Interviewer: What is the starting design, and how does it sit?

Designer: It is a nanobody against a cyclase from the Terrabacteria group, possibly just one domain. All structures and binding outcomes here are computed predictions, not measurements.

The target is MTFMLTRIQVGDYDAWKPMFDKDEPGARGSAKGYRILRSVDNPGEVTLLIEFASVDDAKVGRERLLASGVLDRFADKDLPKIVEEAEAHTY

The nanobody starts as EVQLVESGGGLVQPGGSLRLSCAASGVTSRIFAGGWFRQAPGKGREFVATHYVELGSDRTNYADSVKGRFTISRDNAGNSVYLQMNSLRAEDTAVYYCLFLAYDPYDSDNVYEYWGQGTQVTVSS

A model of the two together, with the target as the first chain:
């Protein structure tokens, strides 16, 4: 599985979530799905895992996201990375 | 070594025009986007415009505050980006920074941001 991985300090999650849902950049246009993970001790910090069918699709999504400028307002963030699942296991 | 050369800033009256240019050299990474951000005194950096190539097609994005007044373009090689600014207003006064986004040539998991030094645009009577 291929993911775009992004960490952002969004502050007010409920204020941020509608912007995420709109996806004005079209960054998830070819996405298969997503997970939003929130820090337990810092609930304003989110980690996004956006799944794509391929690395090329994930790069297109990342290009749209970065070129849109929507991330610029967040000072505390990691730039999006493209990652692949190396292992998944259930105990 | 990457070098960015910005030009075209200056003082202009309201309603006037300026054309900003930015050229990148020494970039070994593949550039996929070029753009402009601005910072007014006492404010954070604000997105202005980007131009990027997606699947062989050119794409542009603009901030709502500049739509219809500013036009971004890139040369065919993609190493230069331009901003035509028309119908300038006092609120357009800022330092304008060019930006290039590029892939790491050996690790497409990462991107590089290359920022210019900035050029002052002042719109005043």

Numbering is sequential along each chain, not an antibody scheme. The nanobody's CDR1 and CDR2 lie against the target helix spanning Lys59 to Ser68. Its framework covers the helix end and Asp72, while CDR3 reaches across to the target's Leu79 and Ile82.

Interviewer: What's the likely effect of the nanobody mutations T50Q and L55Y?

Designer: Likely a large loss in binding. In CDR2, Thr50 hydrogen-bonds to the target's Ala67 backbone and Leu55 grazes its Val60. The variant has no reliable pose; either larger side chain might crowd the helix.

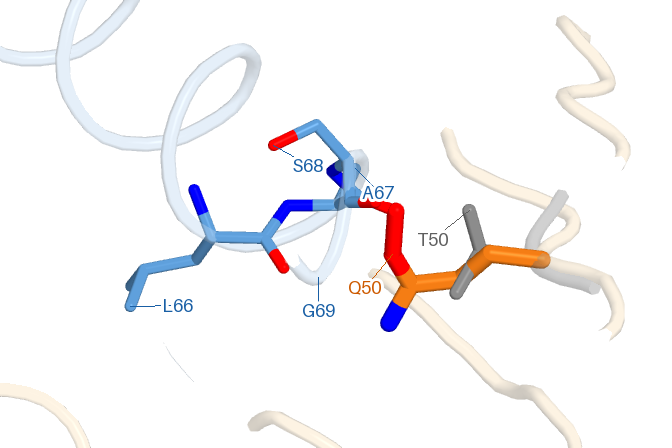
T50Q near the target's Leu66 to Gly69, with the old side chain gray, the new orange and target residues blue. Each close-up shows one of several predicted models, with close polar atoms joined by dashes; the text goes by what most predictions agree on, which may be fewer bonds.

Interviewer: Is binding lost with N110T in CDR3?

Designer: Yes, predicted binding declines sharply. Asn110 only brushes the target's Arg62 and Lys81, yet the pose becomes uncertain. Perhaps asparagine supports the loop's shape.

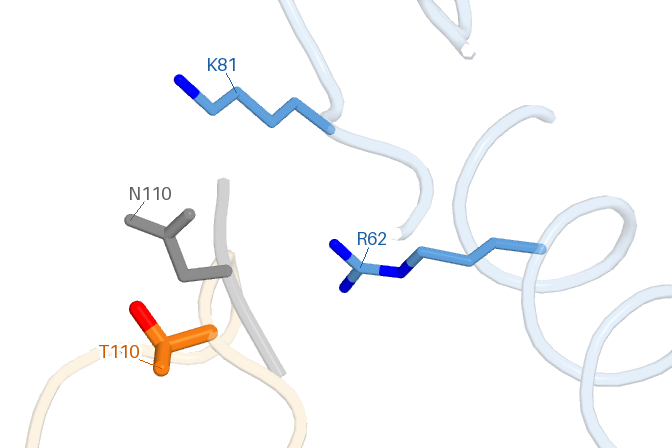
N110T beside the target's Arg62 and Lys81.

Interviewer: If the T50S and N110Y variant were made, would it lose grip?

Designer: Yes, its predicted grip would loosen. Serine lacks the threonine methyl that may help pack against the target's Ala67, and tyrosine adds bulk to CDR3. Without a dependable pose, I can't separate them.

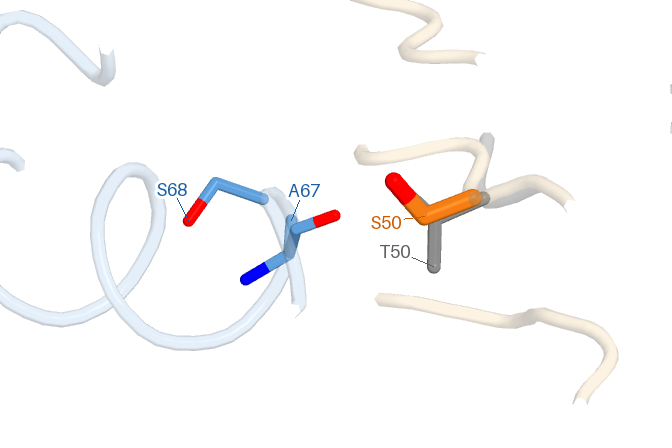
T50S laid onto the earlier pose, near the target's Ala67 and Ser68.

Interviewer: What's the likely effect of D109N and V111I in CDR3?

Designer: Likely a gain, and this becomes the working design. Asp109 hydrogen-bonded through its backbone to the target's Arg62 and Ile82. Neutral Asn109 bonds to Arg62 and the Ile82 backbone, and adds packing on Lys81. Ile111, a carbon larger, keeps valine's contacts with the target's Arg62 and Leu66 and reaches Leu79. The nanobody's Phe32 gains Leu66, though its Ser108 lets go of Lys59 and its Glu113 of Leu79. Either mutation could be responsible.

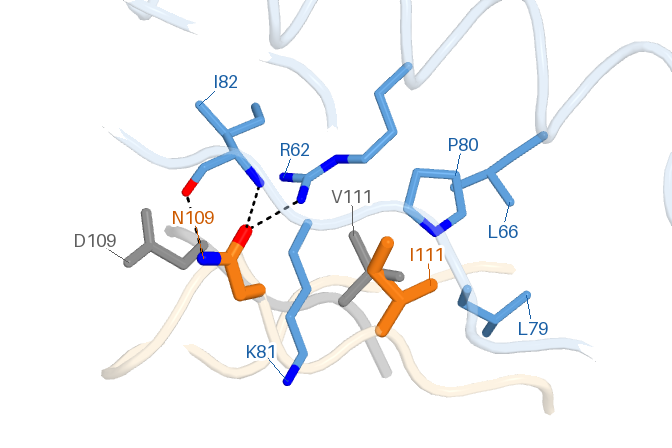
D109N and V111I with the target's Arg62, Leu66 and Leu79 to Ile82.

Interviewer: Is binding lost with N109R and E113D?

Designer: Yes, predicted binding falls steeply, with no settled pose. Glu113 has no steady contact to lose, so I suspect Arg109, which brings positive charge toward the target's Arg62 and Lys81, but it isn't tested alone.

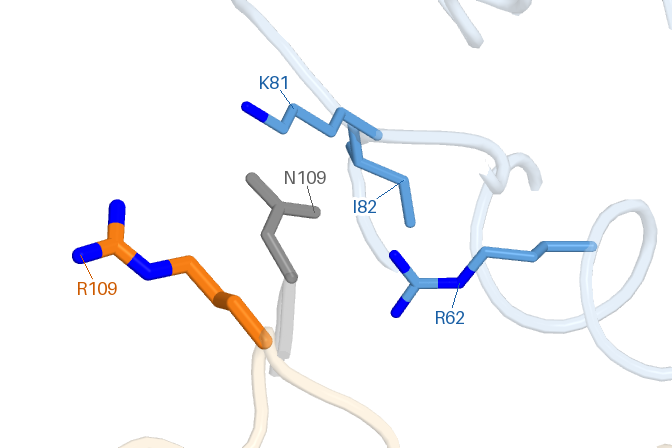
N109R laid onto the earlier pose, by the target's Arg62, Lys81 and Ile82.

Interviewer: Would an S108H variant lose grip?

Designer: Yes, its predicted grip would loosen greatly. Ser108 bonds through its backbone to the target's Arg62. Histidine yields no trustworthy pose, so its ring may disturb this stretch of CDR3.

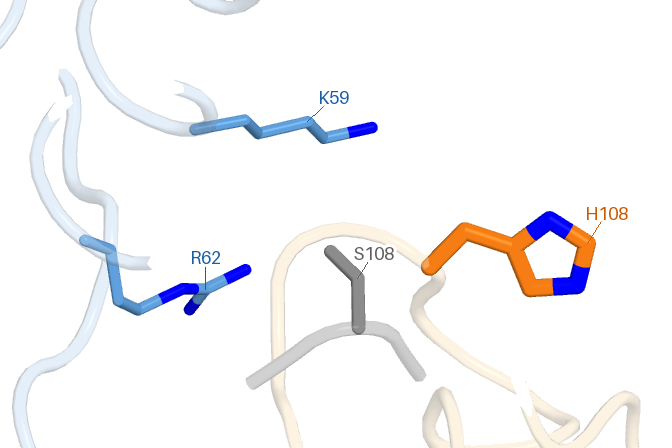
S108H near the target's Lys59 and Arg62.

Interviewer: What's the likely effect of V53N in CDR2?

Designer: Likely no real change, so it isn't kept. Val53 has no lasting contact, and asparagine only grazes the target's Glu63. The nanobody's Phe37 picks up Gly69, to no evident benefit.

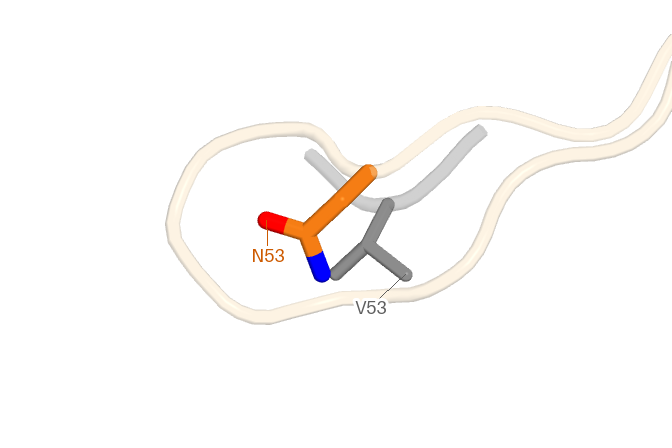
V53N, with no target residue close enough to draw.

Interviewer: Is binding lost with N109Q and I111Y?

Designer: Yes, predicted binding drops heavily, and no clear pose remains. Glutamine may overshoot asparagine's hydrogen bonds, or tyrosine may not fit among the target's Arg62, Leu66 and Leu79.

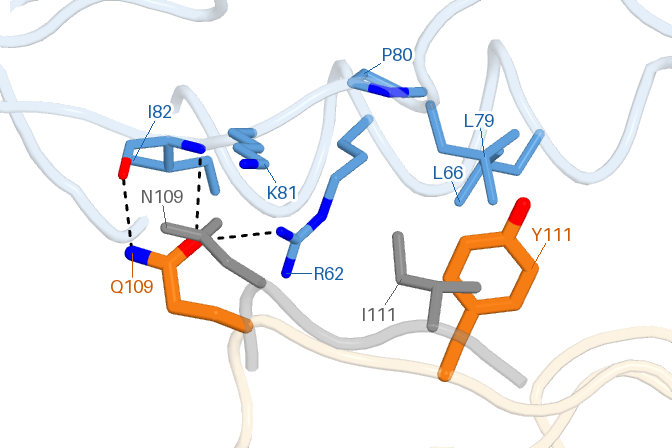
N109Q and I111Y with the target's Arg62, Leu66 and Leu79 to Ile82.

Interviewer: Would an L101I variant lose grip?

Designer: No, its predicted grip would tighten, and Ile101 joins the working design. Both side chains pack on the target's Leu66, and the nanobody's Ser108 gains a hydrogen bond to Arg62. Branching nearer the backbone may steady CDR3.

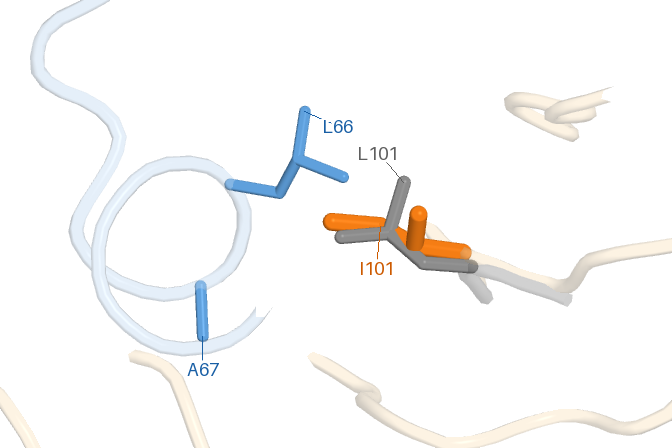
L101I beside the target's Leu66 and Ala67.

Interviewer: What's the likely effect of I111L?

Designer: Likely a large loss. Leucine keeps the target's Arg62 but misses Leu66 and Leu79. The pose shifts, and the target's Asp72 trades the nanobody's Phe37 and Arg45 for Phe47 and Thr50. With size unchanged, shape seems to matter.

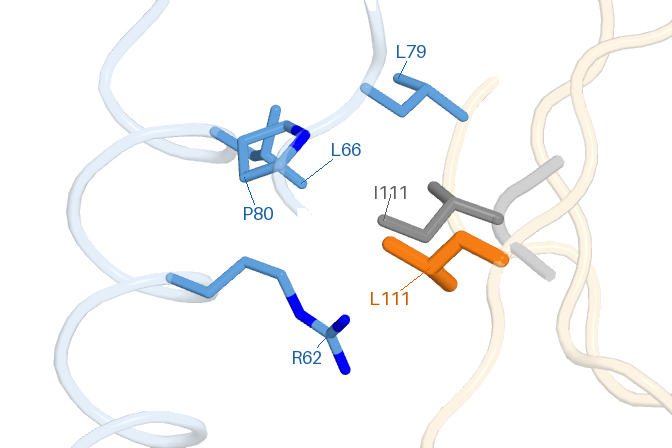
I111L among the target's Arg62, Leu66, Leu79 and Pro80.

Interviewer: Is binding lost with R30F and I111A?

Designer: Yes, predicted binding declines sharply, in a different pose. CDR1 position 30 has no steady contact either way. Ala111 only skims the target's Leu79, so lost hydrophobic packing is the likelier cause.

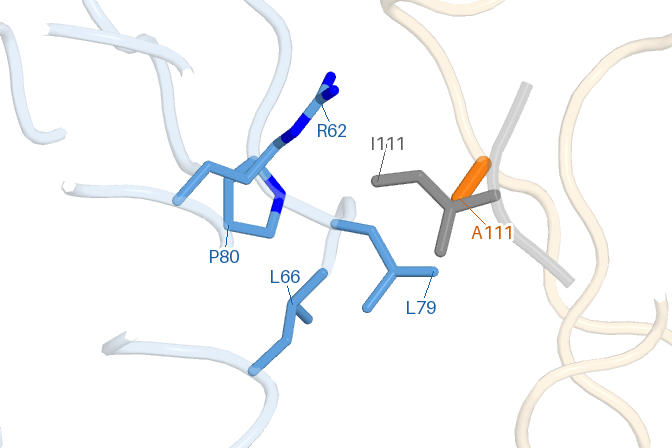
I111A among the target's Arg62, Leu66, Leu79 and Pro80.

Interviewer: Would an I111R variant lose grip?

Designer: Yes, its predicted grip would be far looser, with no convincing pose. A long, positive side chain probably suits neither the target's two leucines nor its Arg62.

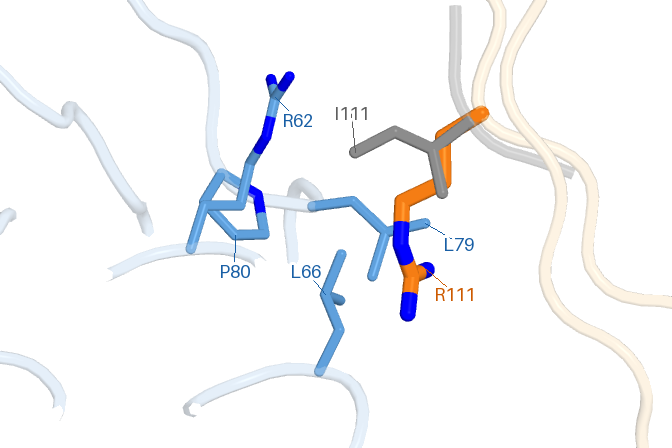
I111R laid onto the earlier pose, by the target's Arg62, Leu66 and Leu79.

Interviewer: What's the likely effect of Y52F and N109D?

Designer: Likely a large loss. In a different pose, Phe52, lacking tyrosine's hydroxyl, keeps the target's Ala67 but swaps Arg64 for Leu66. Asp109 forms a salt bridge with the target's Lys59 and leaves Lys81 and Ile82. The new bridge apparently doesn't compensate.

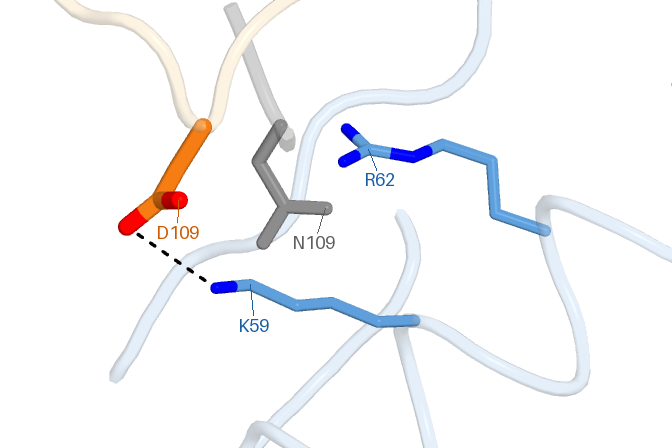
N109D near the target's Lys59 and Arg62, with the old binder laid onto the new pose.

Interviewer: Is binding lost with V53N and E113M?

Designer: No, a gain is predicted, and both enter the working design. Asn53 again just grazes the target's Glu63. In CDR3, Met113 packs on the target's Leu79, which glutamate only brushed. Since V53N alone changed little earlier, methionine's nonpolar fit probably explains it.

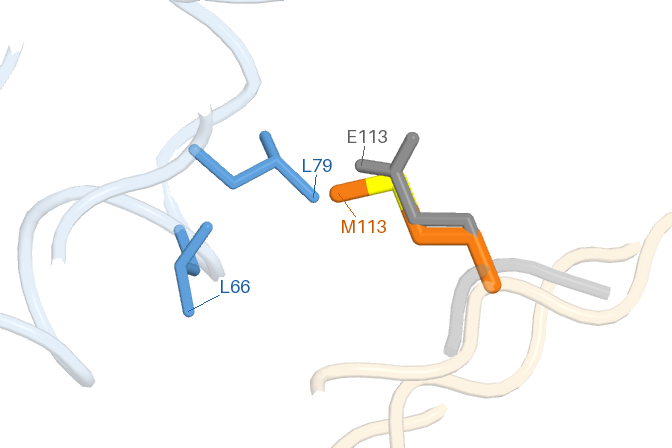
E113M beside the target's Leu66 and Leu79.

Interviewer: Would an N110P variant lose grip?

Designer: Yes, its predicted grip would loosen. Neither residue holds a target contact, but the nanobody's Met113 leaves Leu79 while its Ser108 regains Lys59. Proline's rigid backbone may reshape the loop.

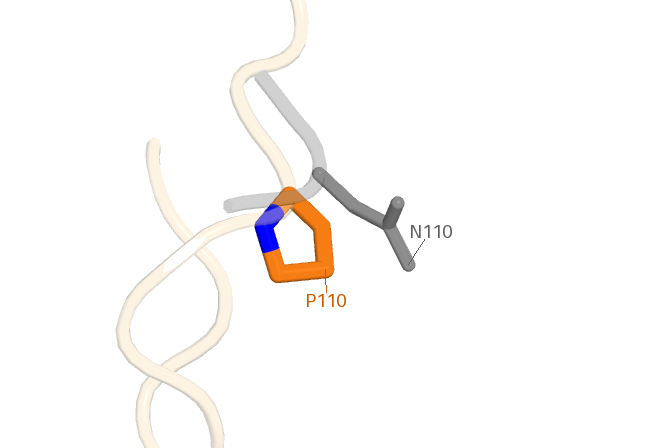
N110P, with no target residue close enough to draw.

Interviewer: What's the likely effect of S57D with N110P?

Designer: Likely a large loss, with the pose now unresolved. That is worse than proline alone, so Asp57 in CDR2 seems to add harm. Ser57 has no steady contact that would explain why.

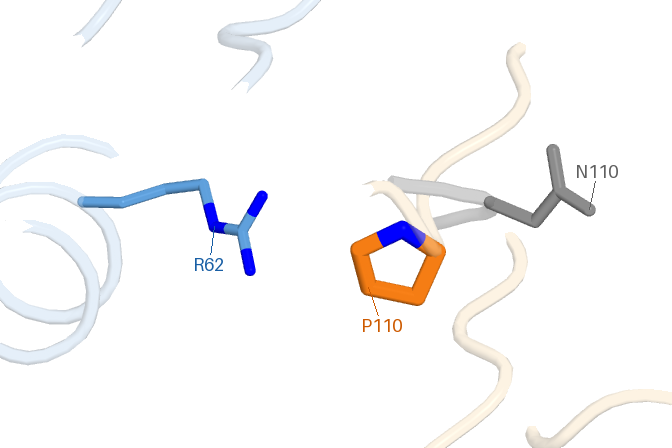
N110P near the target's Arg62.

Interviewer: Is binding lost with S108D and N109E?

Designer: Yes, predicted binding declines steeply. Asp108 and Glu109 form salt bridges with the target's Lys59 and Arg62 respectively, but position 109 gives up Lys81 and Ile82. The nanobody's Arg45 and Asn61 lose their bonds to Asp72 and Ala67, and its Glu54 nears the like-charged Glu63. Pairing charges locally seems to cost the wider fit.

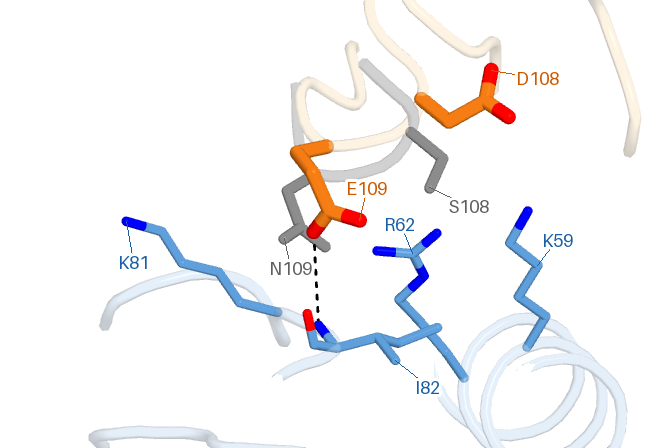
S108D and N109E with the target's Lys59, Arg62, Lys81 and Ile82.

Interviewer: Would a variant with N53R and S108Y lose grip?

Designer: Yes, its predicted grip would loosen. Arg53, like asparagine, only skims the target's Glu63. Tyr108 keeps the backbone bond to Arg62 and packs on Lys59, but the nanobody's Ile111 loses Arg62, perhaps because the ring nudges the loop.

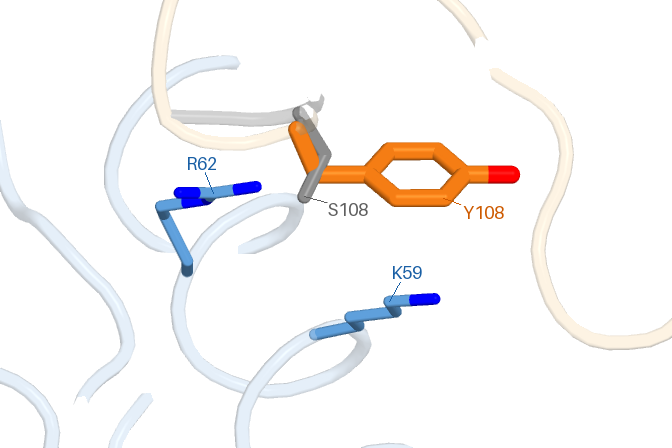
S108Y near the target's Lys59 and Arg62.

Interviewer: What's the likely effect of N109D and I111V?

Designer: Likely a large loss, with no credible pose. Restoring these starting residues presumably sacrifices the added packing on the target's Lys81 and Leu79, though their separate shares stay unknown.

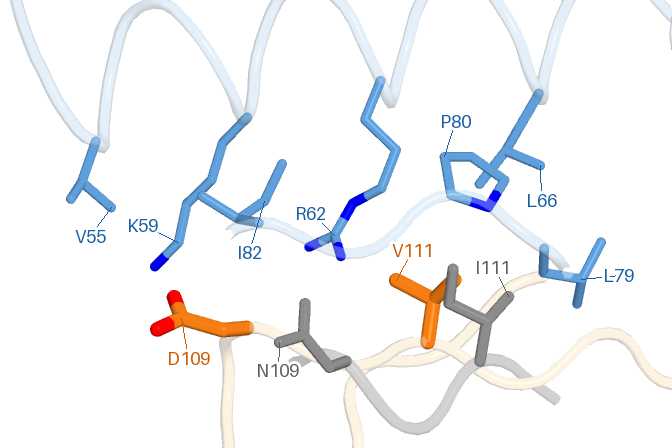
N109D and I111V with target residues including Arg62, Leu66, Leu79 and Ile82.

Interviewer: Which design comes out best?

Designer: The one carrying V53N, L101I, D109N, V111I and E113M. It is predicted to bind far better than the start, with a confidently modelled interface.

Its sequence is EVQLVESGGGLVQPGGSLRLSCAASGVTSRIFAGGWFRQAPGKGREFVATHYNELGSDRTNYADSVKGRFTISRDNAGNSVYLQMNSLRAEDTAVYYCLFIAYDPYDSNNIYMYWGQGTQVTVSS

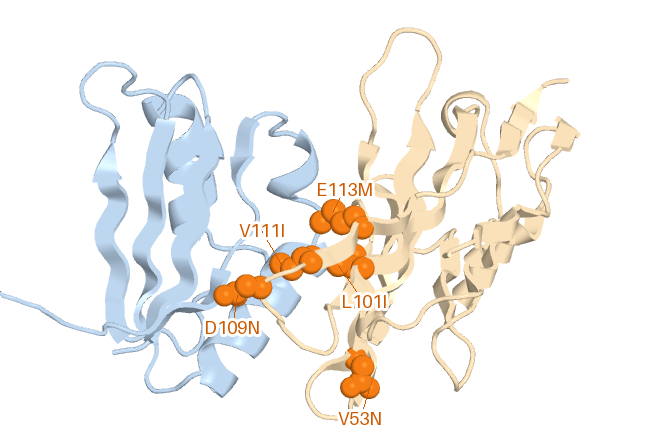
The final complex, target pale blue and nanobody pale orange, with side chains that differ from the start as orange spheres.

Interviewer: What does this target want from a binder?

Designer: The predictions favor nonpolar side chains over the target's Leu66 and Leu79: isoleucine at nanobody positions 101 and 111, and methionine at 113. They favor small serine at 108, neutral asparagine at 109 linking the target's Arg62 and Ile82, and asparagine at 110, probably for loop shape.

Along the helix, the best design retains Phe32 and Tyr103 against the target's Glu63, Tyr52 and Glu54 against Arg64, and Thr50 and Asn61 bonded to the Ala67 backbone. Its Phe47 covers Ser68 and Gly69, and its Phe37 and Arg45 meet Asp72.

The predictions argue against changing shape or size at 111, replacing Asn110, or putting bulk or charge at 108 and 109, even for a new salt bridge, though much of that evidence comes from paired mutations.